Q: The target is a DUF6894 domain-containing protein from Rhizobium, or possibly one domain of it, and the binder is a nanobody.

The target sequence is: MLYYFNLCSDDWIDIDQQGVDLPTLEDARREADRAAREMVAELVLENRRIDGLRFEIADQDGNRLETVRFRDVIRFE

The starting nanobody is: QLQLVESGGGLVQAGGSMRLSCAASRNIILLSMGWHRQAPGKQRELVAKIIGTITTYADSVKGRFTISRDNTKNTVYLQMNSLKVEDTAVYYCAAKTMFPPETYWGQGTQVTVSS

Predicted complex (target, then binder):
Amino acid sequence: MLYYFNLCSDDWIDIDQQGVDLPTLEDARREADRAAREMVAELVLENRRIDGLRFEIADQDGNRLETVRFRDVIRFE
Amino acid sequence: QLQLVESGGGLVQAGGSMRLSCAASRNIILLSMGWHRQAPGKQRELVAKIIGTITTYADSVKGRFTISRDNTKNTVYLQMNSLKVEDTAVYYCAAKTMFPPETYWGQGTQVTVSS
Repeated sequence: MLYYFNLCSDDWIDIDQQGVDLPTLEDARREADRAAREMVAELVLENRRIDGLRFEIADQDGNRLETVRFRDVIRFE
Repeated sequence: QLQLVESGGGLVQAGGSMRLSCAASRNIILLSMGWHRQAPGKQRELVAKIIGTITTYADSVKGRFTISRDNTKNTVYLQMNSLKVEDTAVYYCAAKTMFPPETYWGQGTQVTVSS
């Protein structure tokens, strides 16, 4: 199934017009989580905000299936 | 400012392979990077895009082209296999920044596939 990975902030959105063919929504969530962790690490190194950043995973009709928030991909405990 | 420099283009026989490189002037981890191409008389079209570990491909190249990156070299690659005459185009590297959200383009590199 095609899953669309929109990168969102409070001020802008980078819409995925192509999508990625993945077997399941869980696979799509895992990909977004992995990408977000790498990006959060770099944002921390650059001393930048991460709140408000998220991936919004959508289907081909534009329905939002899941949100992966950057602040939720880091383990604090 | 972000500078993008493409390399690796040239002439190749149909069925052959070629790798394009795009070196960025700064760290690429926070960039949405991709390759676009423009054949004579046609509009520029997305070929492949990478953001974080997520890669996407145009249907016409899926299974033949692979986008990848080396963060230590600030470089994105396009491995092109099983090339067809239809793949003949100028290939442009593109990057979209997050802060501010802006799109940057390289100067392009010619790929010519001969039969």

What is the site like?

A: It combines a helical surface, including target A35, E38, M39 and L43, with strand residues such as F5 and F55 and an acidic loop running from W12 to G19. Both chains are numbered sequentially, without an antibody scheme. All structures and effects on binding here are computed, not measured.

Q: What does I29Y do in the nanobody's CDR1?

A: The start has no reliable pose, so I29 has no known partners. The edit is predicted to weaken binding. This design cannot be placed reliably either, so contacts offer no explanation.

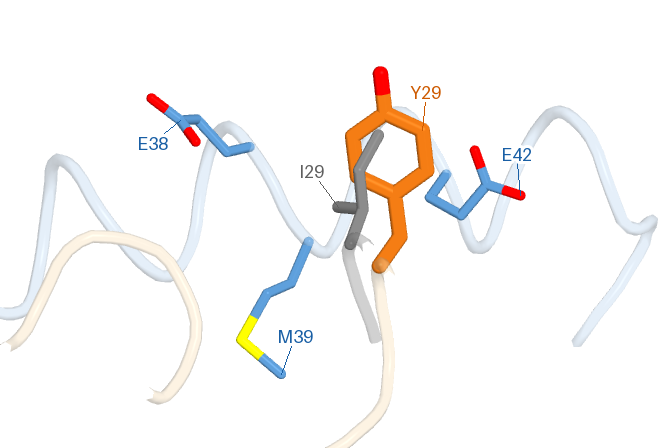
I29Y is shown with the old side chain in gray, the new one in orange, and target E38, M39 and E42 in blue. Dashes in these pictures mark polar contacts in a single prediction; the text follows the consensus of the predictions, so the two can differ.

Q: What about N27Y/I54N/K96N, one edit in each CDR?

A: Again the old contacts are unknown. The modelled interaction gets weaker, and the pose stays uncertain. The design adds a ring, makes a hydrophobic position polar and removes a positive charge, and these effects cannot be separated.

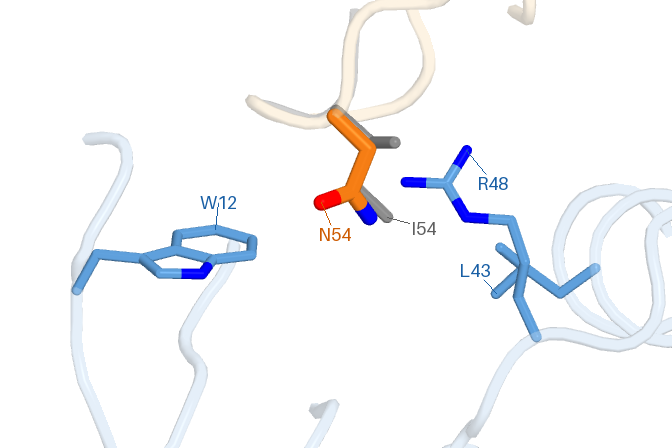
An overlay shows I54N with target W12, L43 and R48.

Q: And T55K, in CDR2?

A: T55 likewise has no assignable partners. Lysine is predicted to strengthen binding, so this design becomes the parent sequence, on which further edits are made. The nanobody now has a credible pose, yet K55 only grazes target V20. Its positive charge may suit the acidic site, but no direct contact explains the gain.

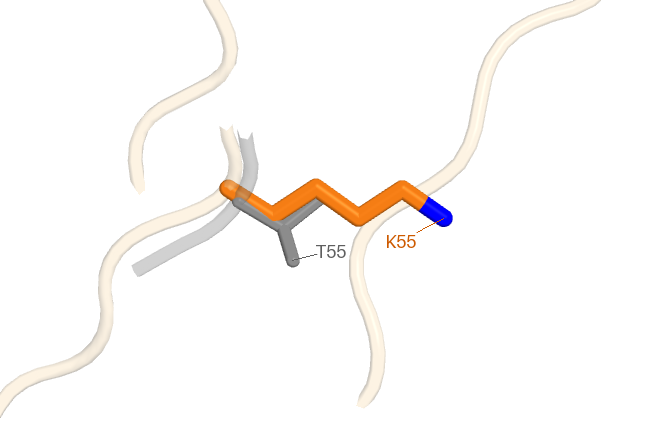
T55K is shown with no target residue near enough to draw.

Q: How does I51T/G52M fare?

A: In CDR2, I51 rests against target L7 and M39, while G52 just brushes target A35, E38 and M39. The pair is predicted to destabilize the complex greatly, and no dependable pose remains. Threonine may give up hydrophobic contact, or methionine may crowd the helix.

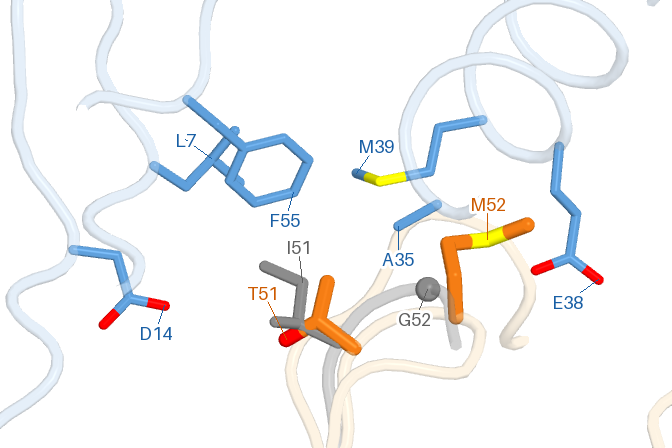
An overlay shows I51T/G52M with target L7, D14, A35, E38, M39 and F55.

Q: What happens with I54D?

A: I54 nestles among target F5, A35 and F55. Aspartate is predicted to be very damaging, leaving the nanobody without a clear placement. A charged group is probably costly to bury against phenylalanine rings, which cannot replace the water it sheds.

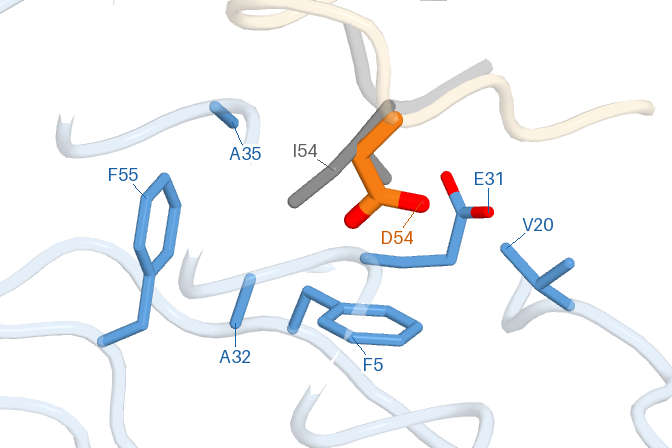
An overlay shows I54D with target F5, V20, E31, A32, A35 and F55.

Q: What about L30M/I51V/K55V?

A: L30 lies on target M39, E42 and L43, I51 meets target L7 and M39, and K55 skims target V20. The modelled interaction gets much weaker, with no trustworthy pose. Losing the helpful lysine could contribute, as could reshaping the two aliphatic contacts.

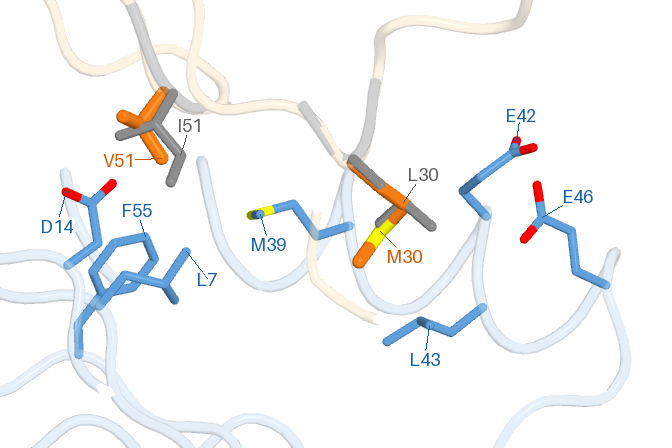
L30M/I51V is shown with target L7, D14, M39, E42, L43, E46 and F55.

Q: And I51F/Y57L/F99W?

A: Besides I51 on target L7 and M39, this involves Y57, lightly touching target Q18, and CDR3's F99, against target L43 and R48. The combination is predicted to weaken binding, and its placement is uncertain. The larger side chains at 51 and 99 may fit poorly, though neither is isolated here.

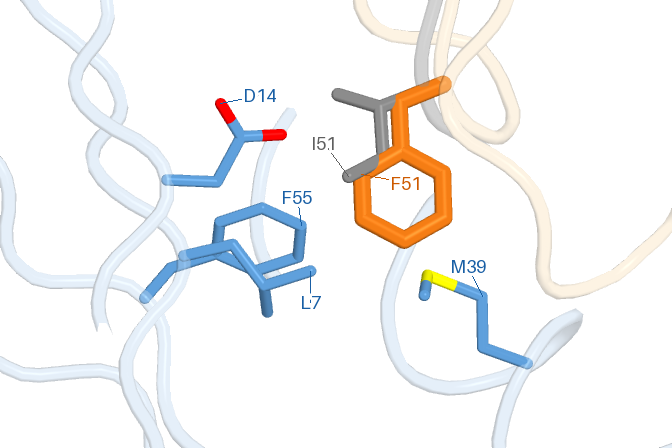
An overlay shows I51F with target L7, D14, M39 and F55.

Q: What does I28V/M98L do?

A: I28 has no consistent target contact. M98 lies against target W12, M39 and L53, and its backbone hydrogen-bonds to that tryptophan. The pair is predicted to stabilize the complex and joins T55K in the parent sequence. V28 still has no steady partner, and L98 keeps only the packing against target W12. Elsewhere, binder T56 gains a hydrogen bond to target Q18, while binder N71 loses one to target E38. The interface may settle more comfortably, but these contacts do not clearly explain the gain.

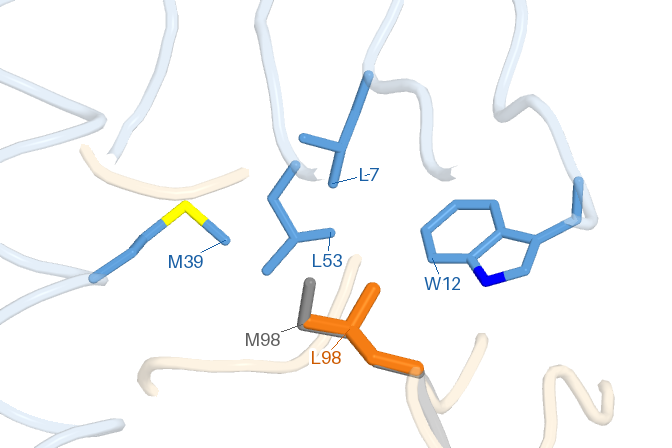
M98L is shown with target L7, W12, M39 and L53.

Q: How does I54Y compare with that parent sequence?

A: I54 still sits against target F5, A35 and F55. Tyrosine is predicted to weaken binding sharply, and no reliable pose emerges. Together with the aspartate result, this suggests a snug hydrophobic pocket that suits neither a charge nor a bulky ring with a polar tip.

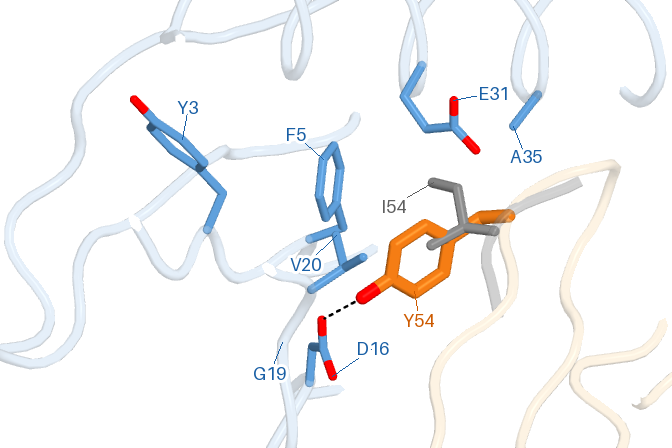
I54Y is shown with target Y3, F5, D16, G19, V20, E31 and A35.

Q: What about I29Y/F99E?

A: I29 leans on target E38 and E42, and F99 on target R48. The design is predicted to be severely damaging and cannot be placed with confidence. Tyrosine at 29 is already unfavorable in the starting sequence, and glutamate may add to the cost by removing a ring and bringing negative charge to an acidic target.

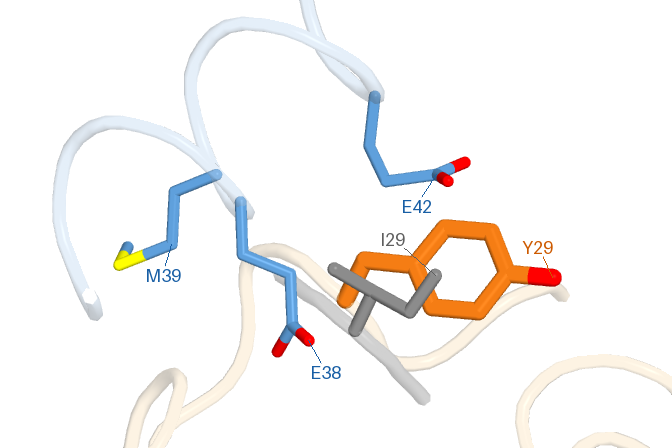
I29Y is shown with target E38, M39 and E42.

Q: And V28I/G52A/A58L?

A: V28 has no steady partner, G52 brushes target A35, E38 and M39, and A58 grazes target Q18. The modelled interaction gets much stronger, and all three edits enter the parent sequence, returning position 28 to isoleucine. A52 now fits against target A35 and M39, while contacts at 28 and 58 stay as they were. Alanine's methyl group plausibly fills a small gap beside the helix, though the gain can only be assigned to the three together.

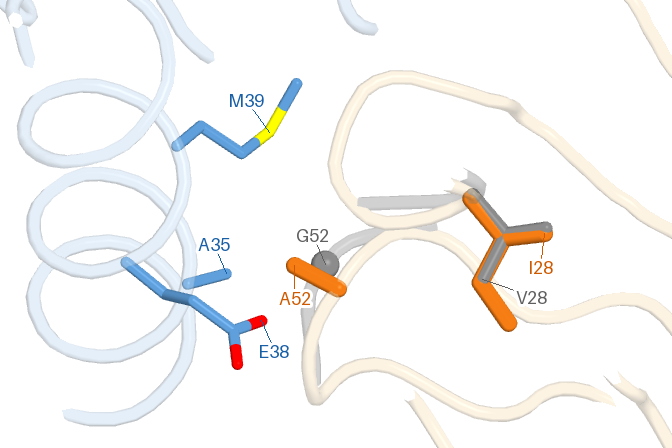
V28I/G52A is shown with target A35, E38 and M39.

Q: What happens with L30P/T53S/L58A?

A: L30 covers target M39, E42 and L43. T53 touches target R34 and hydrogen-bonds to the backbone of target A35, and L58 skims target Q18. These edits are predicted to destabilize the complex. The nanobody adopts a different pose, where P30 only grazes target D14 and M39, S53 touches and hydrogen-bonds to target W12, and A58 has no steady partner. Proline's short, rigid ring may be unable to replace leucine's hold on the helix.

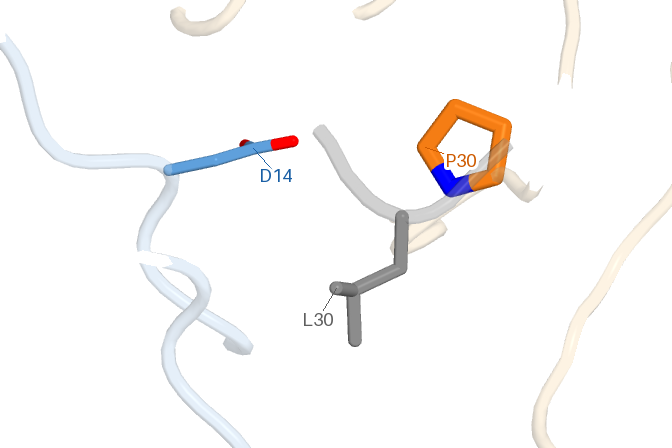
An overlay shows L30P with target D14.

Q: How does I29V/T56N fare?

A: I29 lies along target E38 and E42, while T56 rests on target Q18 and G19 and hydrogen-bonds to that glutamine. The modelled interaction gets weaker. V29 keeps the same partners, and N56 still touches target Q18 but bonds to target D16 instead. Binder K49 and K96 lose hydrogen bonds to the target backbone at I15 and I13, respectively, although K96 gains a salt bridge to target D14 and binder N71 bonds to target E38. The new polar links may not make up for those lost.

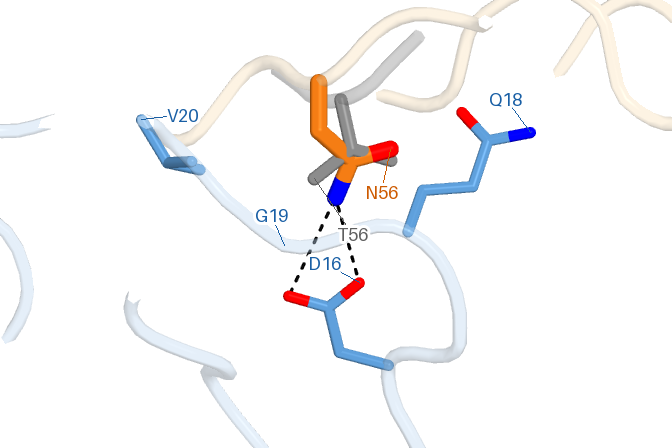
T56N is shown with target D16, Q18, G19 and V20.

Q: What does K49F do?

A: K49, in CDR2, forms a salt bridge with target D14 and a hydrogen bond to the backbone of target I15. The edit is predicted to weaken binding greatly. F49 merely lies against target D16, and binder K96 trades its bond to the backbone of target I13 for a salt bridge with target D14. The acidic loop probably needs the charge and hydrogen-bond donor at 49, and phenylalanine supplies neither.

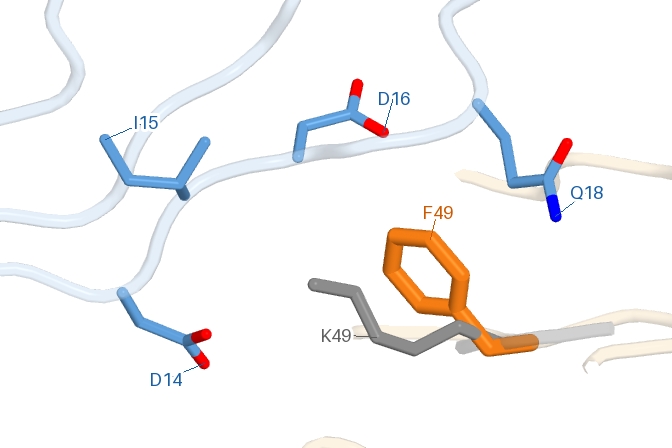
K49F is shown with target D14, I15, D16 and Q18.

Q: And F99W on its own?

A: F99 sits against target L43 and R48. Tryptophan is predicted to be damaging. It keeps both partners and also reaches target L53, so the contacts do not explain the loss. Touching more residues need not mean fitting better.

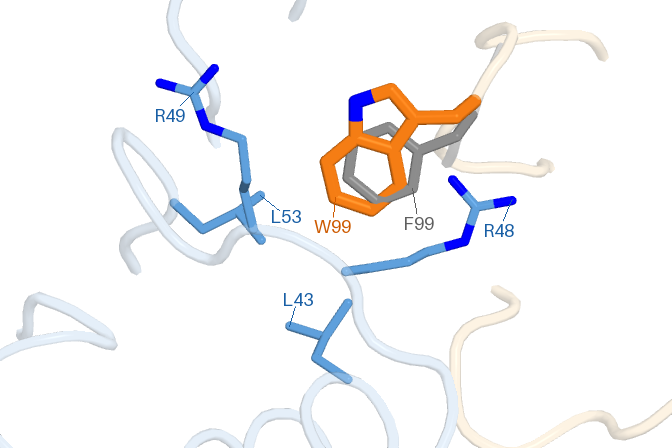
F99W is shown with target L43, R48, R49 and L53.

Q: What about L30P/T53G?

A: Both old residues meet the helix, L30 at target M39, E42 and L43, and T53 at target R34 and A35. The pair is predicted to weaken binding. The pose changes, leaving P30 in faint contact with target D14 and M39, and G53 with target W12. Both designs that alter 30 and 53 shift the nanobody, suggesting that one or both positions help seat it.

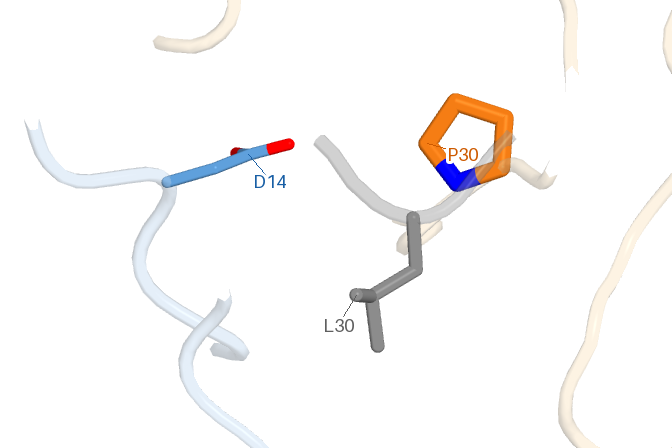
An overlay shows L30P beside target D14.

Q: What happens with T56P/F99M?

A: T56 hydrogen-bonds to target Q18 and touches target G19, while F99 meets target L43 and R48. The edits are predicted to destabilize the complex. P56 spreads over target D16, Q18, G19 and V20 but cannot donate a hydrogen bond, and binder L46 also loses its backbone bond to target Q18. M99 exchanges the ring's packing for a backbone bond to target R48. Meanwhile, binder I51 reaches target F55, and binder T53 moves its hydrogen bond from target A35 to E31. The lost glutamine bonds and aromatic packing may outweigh these additions.

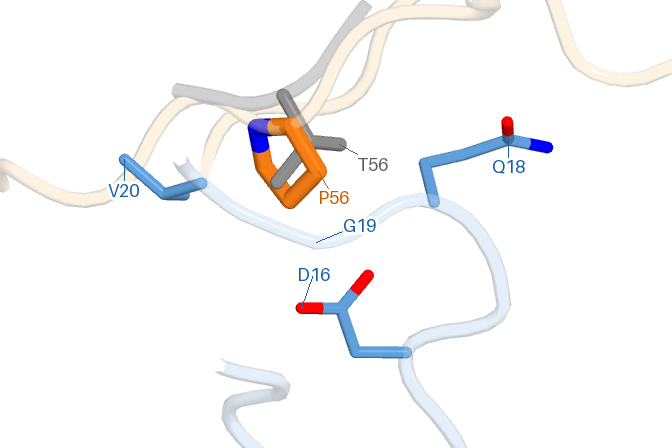
T56P is shown with target D16, Q18, G19 and V20.

Q: How does L98A fare?

A: L98 rests on target W12. With alanine, the modelled interaction gets weaker. The nanobody sits differently, with A98 against target R34. A methyl group is probably too small to cover the tryptophan as leucine or methionine does.

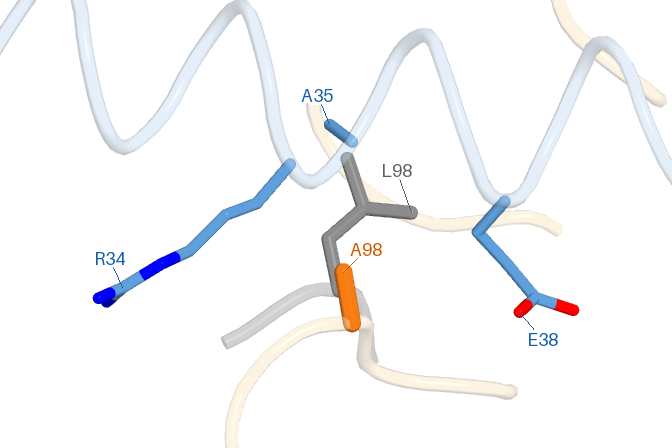
An overlay shows L98A with target R34, A35 and E38.

Q: And A52F?

A: A52 fits against target A35 and M39. Phenylalanine is predicted to destabilize the complex severely, and no dependable pose remains. As the design with methionine here also suggests, there seems to be room for a methyl group but little more.

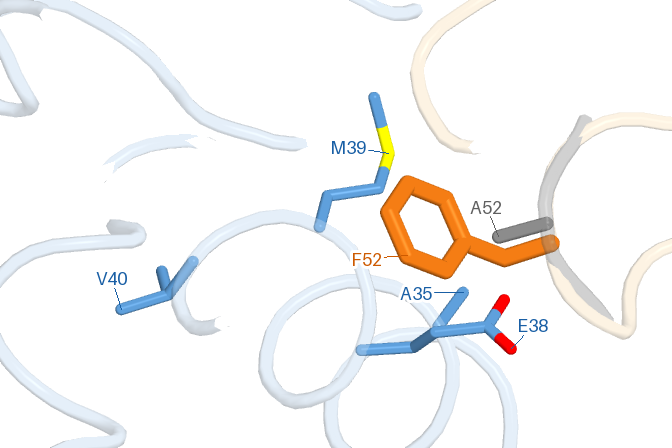
An overlay shows A52F with target A35, E38, M39 and V40.

Q: Which design ranks highest overall?

A: The one carrying G52A/T55K/A58L/M98L, which has a confidently modelled interface and is predicted to bind much more strongly than the start.

Its sequence is: QLQLVESGGGLVQAGGSMRLSCAASRNIILLSMGWHRQAPGKQRELVAKIIATIKTYLDSVKGRFTISRDNTKNTVYLQMNSLKVEDTAVYYCAAKTLFPPETYWGQGTQVTVSS

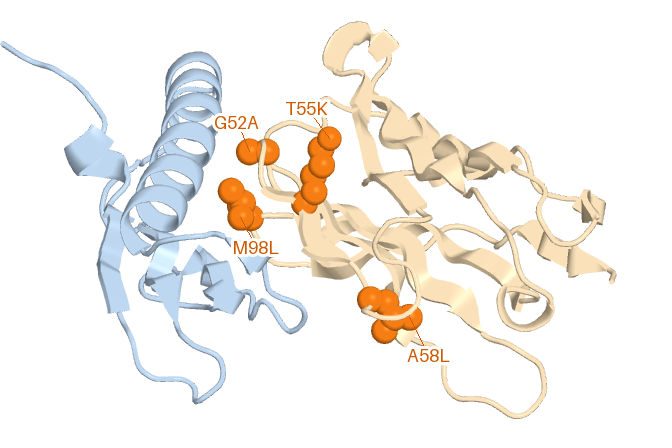
The whole complex is shown with the target in pale blue, the binder in pale orange, and side chains that differ from the start as orange spheres.

Q: What does this target want from a binder?

A: Against the helix and strands, the predictions favor closely fitted aliphatic side chains: binder I54 among target F5, A35 and F55, a small A52 beside target A35 and M39, and binder I29, L30 and I51 along the helix. In CDR3, they favor leucine at 98 on target W12 and phenylalanine at 99 on target L43 and R48.

At the acidic loop, they favor positive charge and hydrogen bonding, most clearly binder K49 with target D14. Binder S32, L46, T56 and K96 add modelled hydrogen bonds to that loop, while binder T53 bonds to the helix backbone and binder R69 pairs with target E38. Lysine is also preferred at binder position 55, despite making little contact.

They disfavor bulk at binder position 52, aspartate or tyrosine at 54, phenylalanine at 49, tyrosine at 29, alanine at 98 and tryptophan at 99. Proline at 30 or 56 and replacements for I51 also look unfavorable, though that evidence comes only from combined edits.